# Mutations in a minibinder against a Eurybiavirus protein

The target is a PD-(D/E)XK endonuclease-like domain-containing protein from Eurybiavirus.

Target sequence: MGLFYQIKPYLDSINNIHALEAPLCSNVLKLAGRVDCIAEYKGELAIIDFKTSTKEKREEWIHDYFAQETAYAIMFQELTGLMPKKLVTIIACETGTPQVFEIYDKFKYARKLKEYIDTYKGAYGEW

Starting binder: SMSFEERVRKFLEKNSGSKNKTIRERAKIIMELLDQLEKSDDEEKRQMLKTKIEILIDRVKDILKQ

Folding the sequences together gives this model.
């Protein structure tokens, strides 16, 4: 598939995998989810999320992706004691070039994180 | 101006004895997180703890509005 070969160079930067398609939860936030990948990206522990898109994305359009990844970082830290250094979003683009976003300030998106949790509670209820 | 920690303590004073079990349980968690926050010098850890506390407070407020 053409999209795989588009992002393969970025996949080569992934090593020391801690989790693939893994269920996670936070007993503190009463939140659960499934993370694509937790591994080192360019030697730094990261939440790694993979997307496909018709066209290239602007960073300001995808703050919700970063908020979801922040939730996974919190869940992983609660489970293991390890806080990922960064969030990584890798986007294969059907009509453009691939994109990688590396976000170090995870808690910049705290407002969007609350929105993500509210959406989760709407779908799965309060527990 | 009141510090973040002071605002959280006031919130806990109002809500830790709530008749609502969910509110009591969340207040207990908030109290544990506040204790960790007061002991932490690491800014990223402090930001994580503040974020968790704020989310839990908002969830309690949502219950109180029902």

All structures and outcomes here are computational predictions, assessed at the binding interface rather than measured.

## K to R at position 52

Binder K52, in helix 3, lies against target L29 and forms a salt bridge with target E78. The arginine variant is expected to bind much more weakly than the reference, the best design so far, which is still the starting binder. No reliable pose emerges, and the mutation is dropped. Arginine keeps the charge, so its broader tip may be the difficulty.

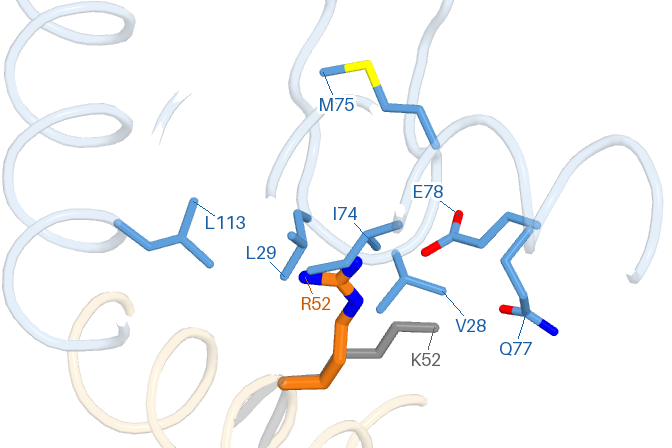
K to R at position 52, overlaid on the reference pose near target L29 and E78, with the old side chain gray, the new one orange and target residues blue. Here and below, any dashes link polar atoms that lie close in one sampled model; the text counts only contacts that most of the models share.

## E to K at position 44

Binder E44, also in helix 3, pairs with target K106. This variant should bind far less tightly than the reference. Its placement is uncertain, but charge reversal plausibly turns attraction into repulsion.

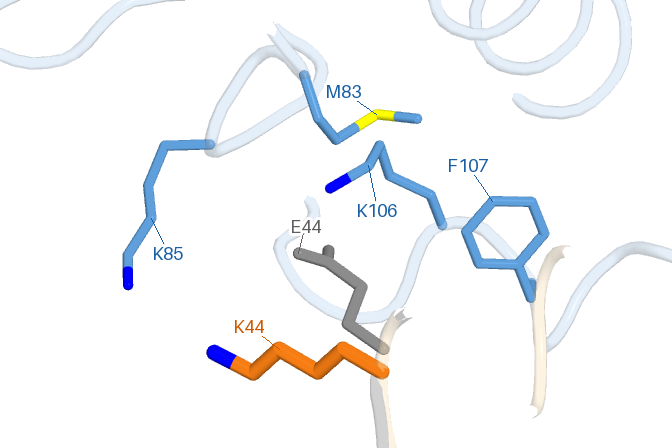
E to K at position 44, overlaid on the reference pose near target K106.

## R to P at position 26, D to G at 58, R to Y at 59

Binder R26, in helix 2, grazes target E126 and W127. Binder D58 contacts target K114, while R59 pairs with target D118 and lies against K121. All told, predicted binding is much weaker, with no dependable pose. Proline and glycine may both destabilize their helices.

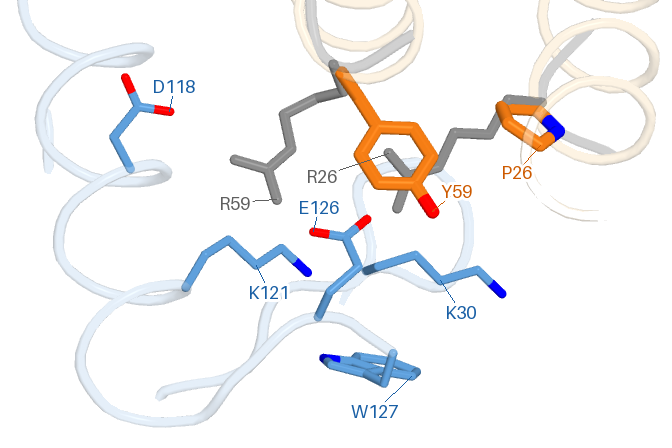
Y59 and P26, overlaid on the reference pose near target D118, K121 and E126.

## L to R at position 56, R to V at 59, D to A at 62

Binder L56 brushes target V28, while target D118 attracts binder R59 and sits near the like-charged D62. With these mutations introduced, predicted affinity falls sharply. The model cannot place the binder, and no single mutation can be blamed.

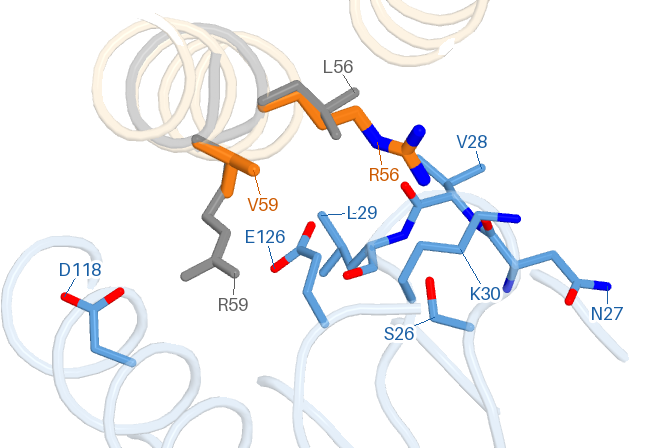
V59 and R56, overlaid on the reference pose near target V28 and D118.

## Q to S at position 47, M to V at 48, D to A at 58

Binder Q47 and M48 rest on target F107, with M48 also reaching Q77 and M83. Binder D58 meets target K114. The variant is predicted to show much weaker binding than the reference. Its pose is unresolved, and the shorter side chains may leave F107 poorly covered.

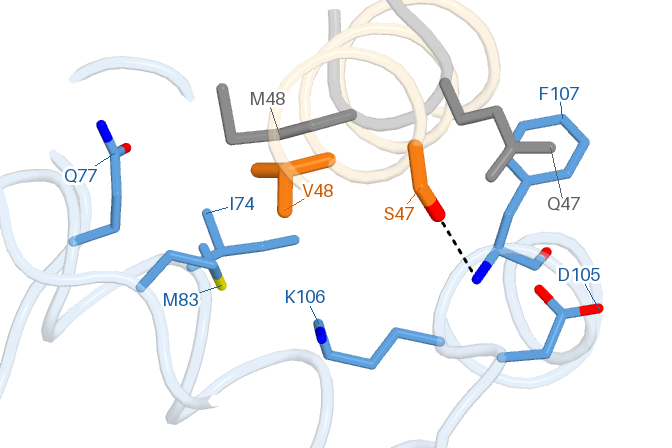
V48 and S47 near target Q77, M83 and F107.

## E to W at position 44, K to Y at 52, I to K at 55

Binder E44 and K52 pair with target K106 and E78, and binder I55 nestles against target L29, L113 and I117. This variant should bind far less tightly, and it finds no convincing pose. Removing both salt bridges while putting a charge into a hydrophobic patch is a likely cause.

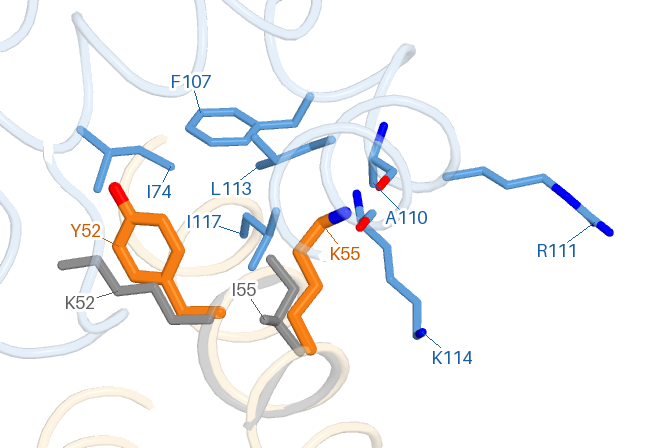
Y52 and K55, overlaid on the reference pose near target I74, L113 and I117.

## E to S at position 44

Serine replaces the binder's acidic partner for target K106. All told, the variant is predicted to bind much more weakly, without a settled pose. Serine brings no repulsion, so losing the acid appears costly in itself.

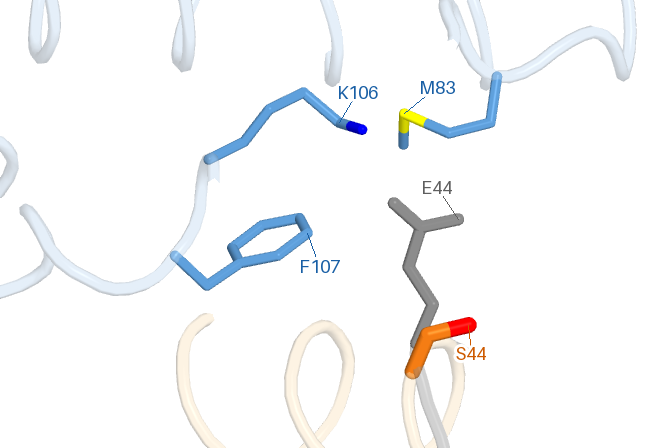
E to S at position 44, overlaid on the reference pose near target K106.

## R to E at position 26, E to R at 44, M to N at 48

Binder R26 skims target E126 and W127, E44 pairs with target K106, and M48 covers target Q77, M83 and F107. With these mutations, computed affinity drops steeply and no trustworthy pose remains. Losing the acid at 44 could suffice, though polar asparagine also seems ill suited to M83 and F107.

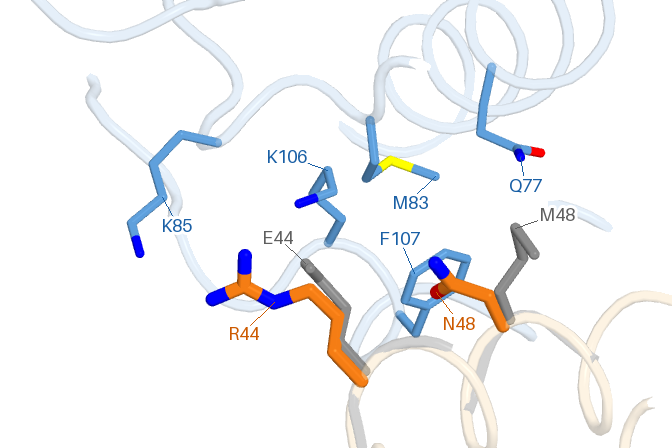
N48 and R44, overlaid on the reference pose near target M83, K106 and F107.

## E to W at position 44

Tryptophan alone now replaces the glutamate facing target K106. The variant is expected to bind much more weakly than the reference. It has no reliable pose, suggesting that a large aromatic surface cannot stand in for the salt bridge.

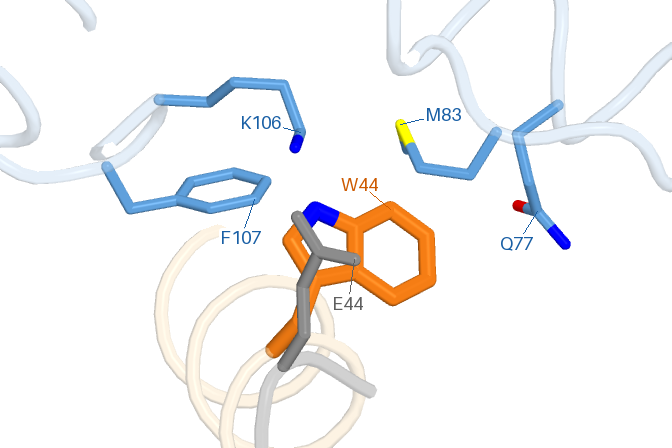
E to W at position 44 near target M83, K106 and F107.

## T to S at position 51, I to F at 55, R to H at 59

Binder T51 touches target F107, I55 sits among target L29, L113 and I117, and R59 pairs with target D118. This variant should bind far less tightly. Its placement is uncertain; phenylalanine may crowd the hydrophobic patch, but its effect is not isolated.

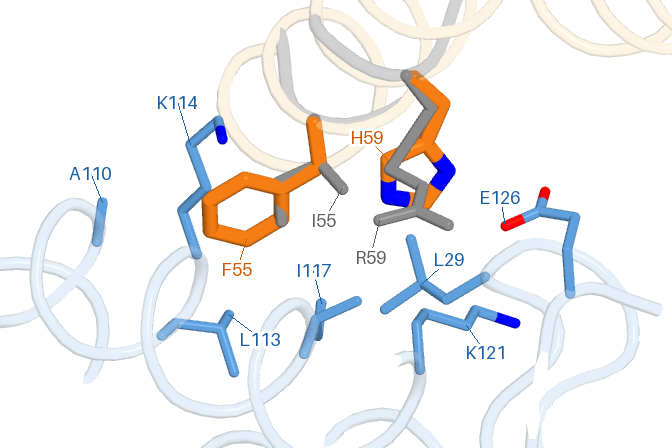
F55 and H59, overlaid on the reference pose near target L113, I117 and K121.

## M to R at position 48, K to A at 52, L to A at 56

Binder M48 covers target M83 and F107, K52 pairs with target E78, and L56 grazes target V28. All told, predicted binding is far weaker, with no credible pose. The variant probably sacrifices both hydrophobic packing and a salt bridge.

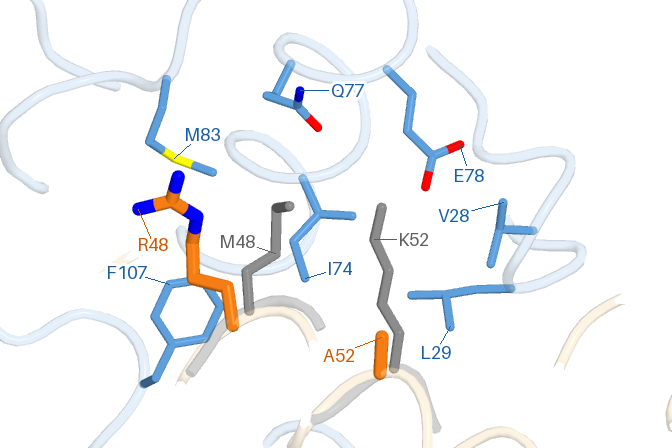
R48 and A52, overlaid on the reference pose near target E78, M83 and F107.

## K to L at position 52, I to F at 55, D to S at 58

Binder K52, I55 and D58 follow one helix face, meeting target E78, I117 and K114 respectively. With these mutations, predicted affinity falls sharply and the pose is unresolved. Leucine cannot pair with E78, which may be part of the reason.

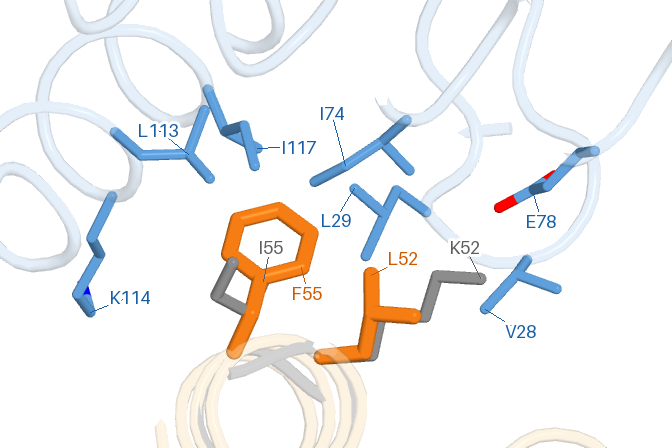
L52 and F55, overlaid on the reference pose near target L29, E78 and I117.

## K to I at position 45

Binder K45, in helix 3, makes no lasting target contact. The isoleucine variant is predicted to show much stronger binding, and it becomes the reference.

I45 settles against target Q77 and M83, probably extending the hydrophobic patch formed by binder M48. Elsewhere, binder R59 gains a hydrogen bond to the backbone of target L29 and stops resting on K121. Binder I55 loses contact with target L113, and D62 is no longer close to target D118.

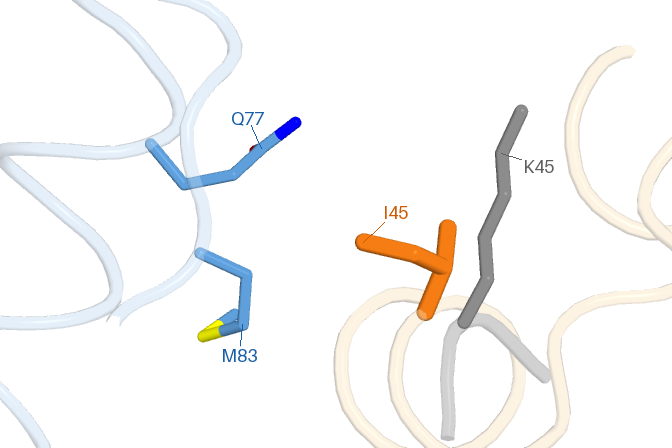
K to I at position 45 near target Q77 and M83.

## Q to E at position 36

Binder Q36, in helix 2, has no persistent target contact. This variant should bind far less tightly than the new reference, and it is discarded. No dependable pose emerges, and the contacts do not explain why.

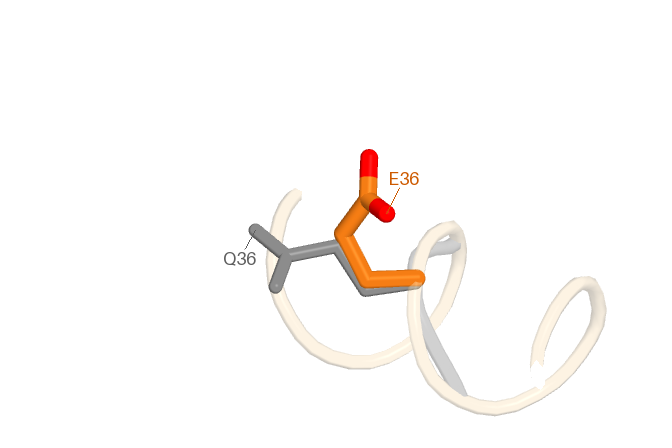
Q to E at position 36, overlaid on the reference pose, with no target residue close enough to draw.

## K to A at position 39, E to D at 44, R to E at 59

Binder K39 has no lasting target contact. E44 pairs with target K106 and, in this reference, touches M83 and F107. R59 hydrogen-bonds to target L29 but lies near the positive K121. All told, the variant is predicted to bind more strongly, and all three mutations carry forward.

A39 stays clear of the target. D44 keeps K106 and M83 but lets go of F107, while E59 trades the hydrogen bond for a salt bridge with K121. Binder D62 pairs with target K114, though it again approaches D118, and I55 exchanges target L29 for L113. Better charge matching may explain the gain, but no mutation is tested alone.

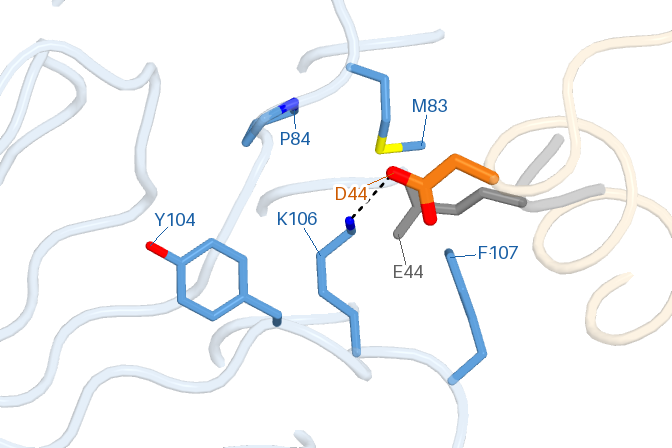
E to D at position 44 near target M83, K106 and F107.

## K to V at position 10, E to D at 54, K to M at 61

Binder K10, in helix 1, and E54 and K61, in helix 3, make no steady target contacts. With these mutations, predicted affinity falls sharply, so the reference stands.

The replacements form no lasting contacts either, but the pose shifts. Binder L33 leaves target V28, and binder R26 and D62 move away from like charges. The cause may be indirect, since valine and aspartate favor helices less than the residues they replace.

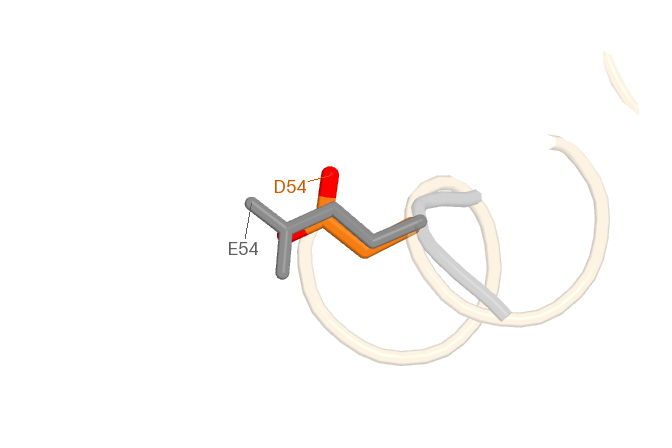
E to D at position 54, with no target residue close enough to draw.

## K to R at position 52, I to V at 55, D to F at 58

Binder K52 meets target L29 and E78, I55 contacts target L113 and I117, and D58 touches target K114. The variant is expected to bind much more weakly, and it lacks a reliable pose. Arginine at 52 was already costly alone, so little can be inferred about the other mutations.

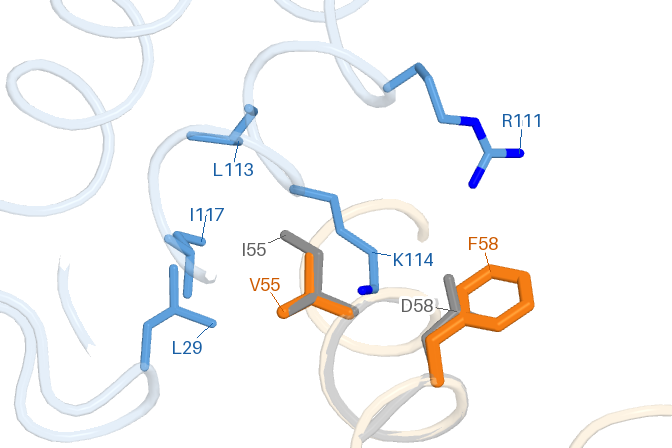
F58 and V55, overlaid on the reference pose near target L113, K114 and I117.

## L to I at position 33, D to P at 44, E to K at 59

Binder L33 rests on target V28, while D44 and E59 pair with target K106 and K121. This variant should bind far less tightly. The model cannot place it, plausibly because both acidic partners are gone and proline may distort helix 3.

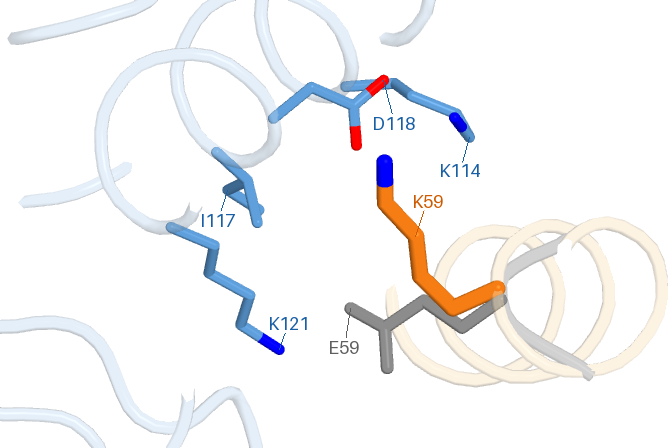
E to K at position 59, overlaid on the reference pose near target D118 and K121.

## M to L at position 2, R to K at 26, I to T at 29

Binder M2, in a loop, has no steady target contact. In helix 2, R26 pairs with target E126 near the like-charged K121, and I29 grazes target V28. All told, the variant is predicted to bind more strongly and becomes the reference. Each replacement keeps its predecessor's contact pattern, so the contacts leave the gain unexplained.

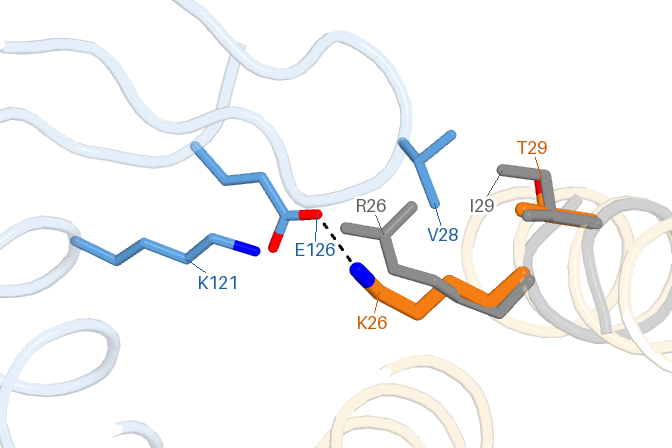
K26 and T29 near target V28, K121 and E126.

## What the predictions favor

This last variant is the best overall, with a confidently modelled interface and much stronger predicted binding than the starting binder. It carries L2, K26, T29, A39, D44, I45 and E59.

Final binder: SLSFEERVRKFLEKNSGSKNKTIREKAKTIMELLDQLEASDDEDIRQMLKTKIEILIDEVKDILKQ

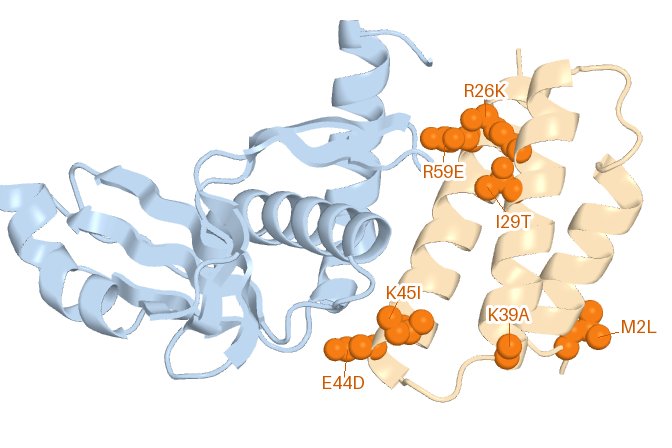
The final complex, with the target pale blue, the binder pale orange and side chains that differ from the start as orange spheres.

Binder helix 3 carries most of the interface. The predictions favor hydrophobic side chains at 45 and 48, against target Q77 and M83, with isoleucine at 45 giving the only gain traced to a single mutation. Binder Q47, M48 and T51 cover target F107, and I55 fits among target L29, L113, K114 and I117. From helix 2, L33 contacts target V28.

Around this packing, the favored charges are an acid at 44 for target K106 and lysine at 52 for target E78. The best design also pairs E59 with target K121 and K26 with target E126, although both lie near like charges and neither is tested alone.

The predictions argue against removing the acid at 44, placing arginine at 52 or introducing glutamate at 36. Changes at 48 and 55, and helix-breaking residues, also accompany large predicted losses, though only in combination with other mutations.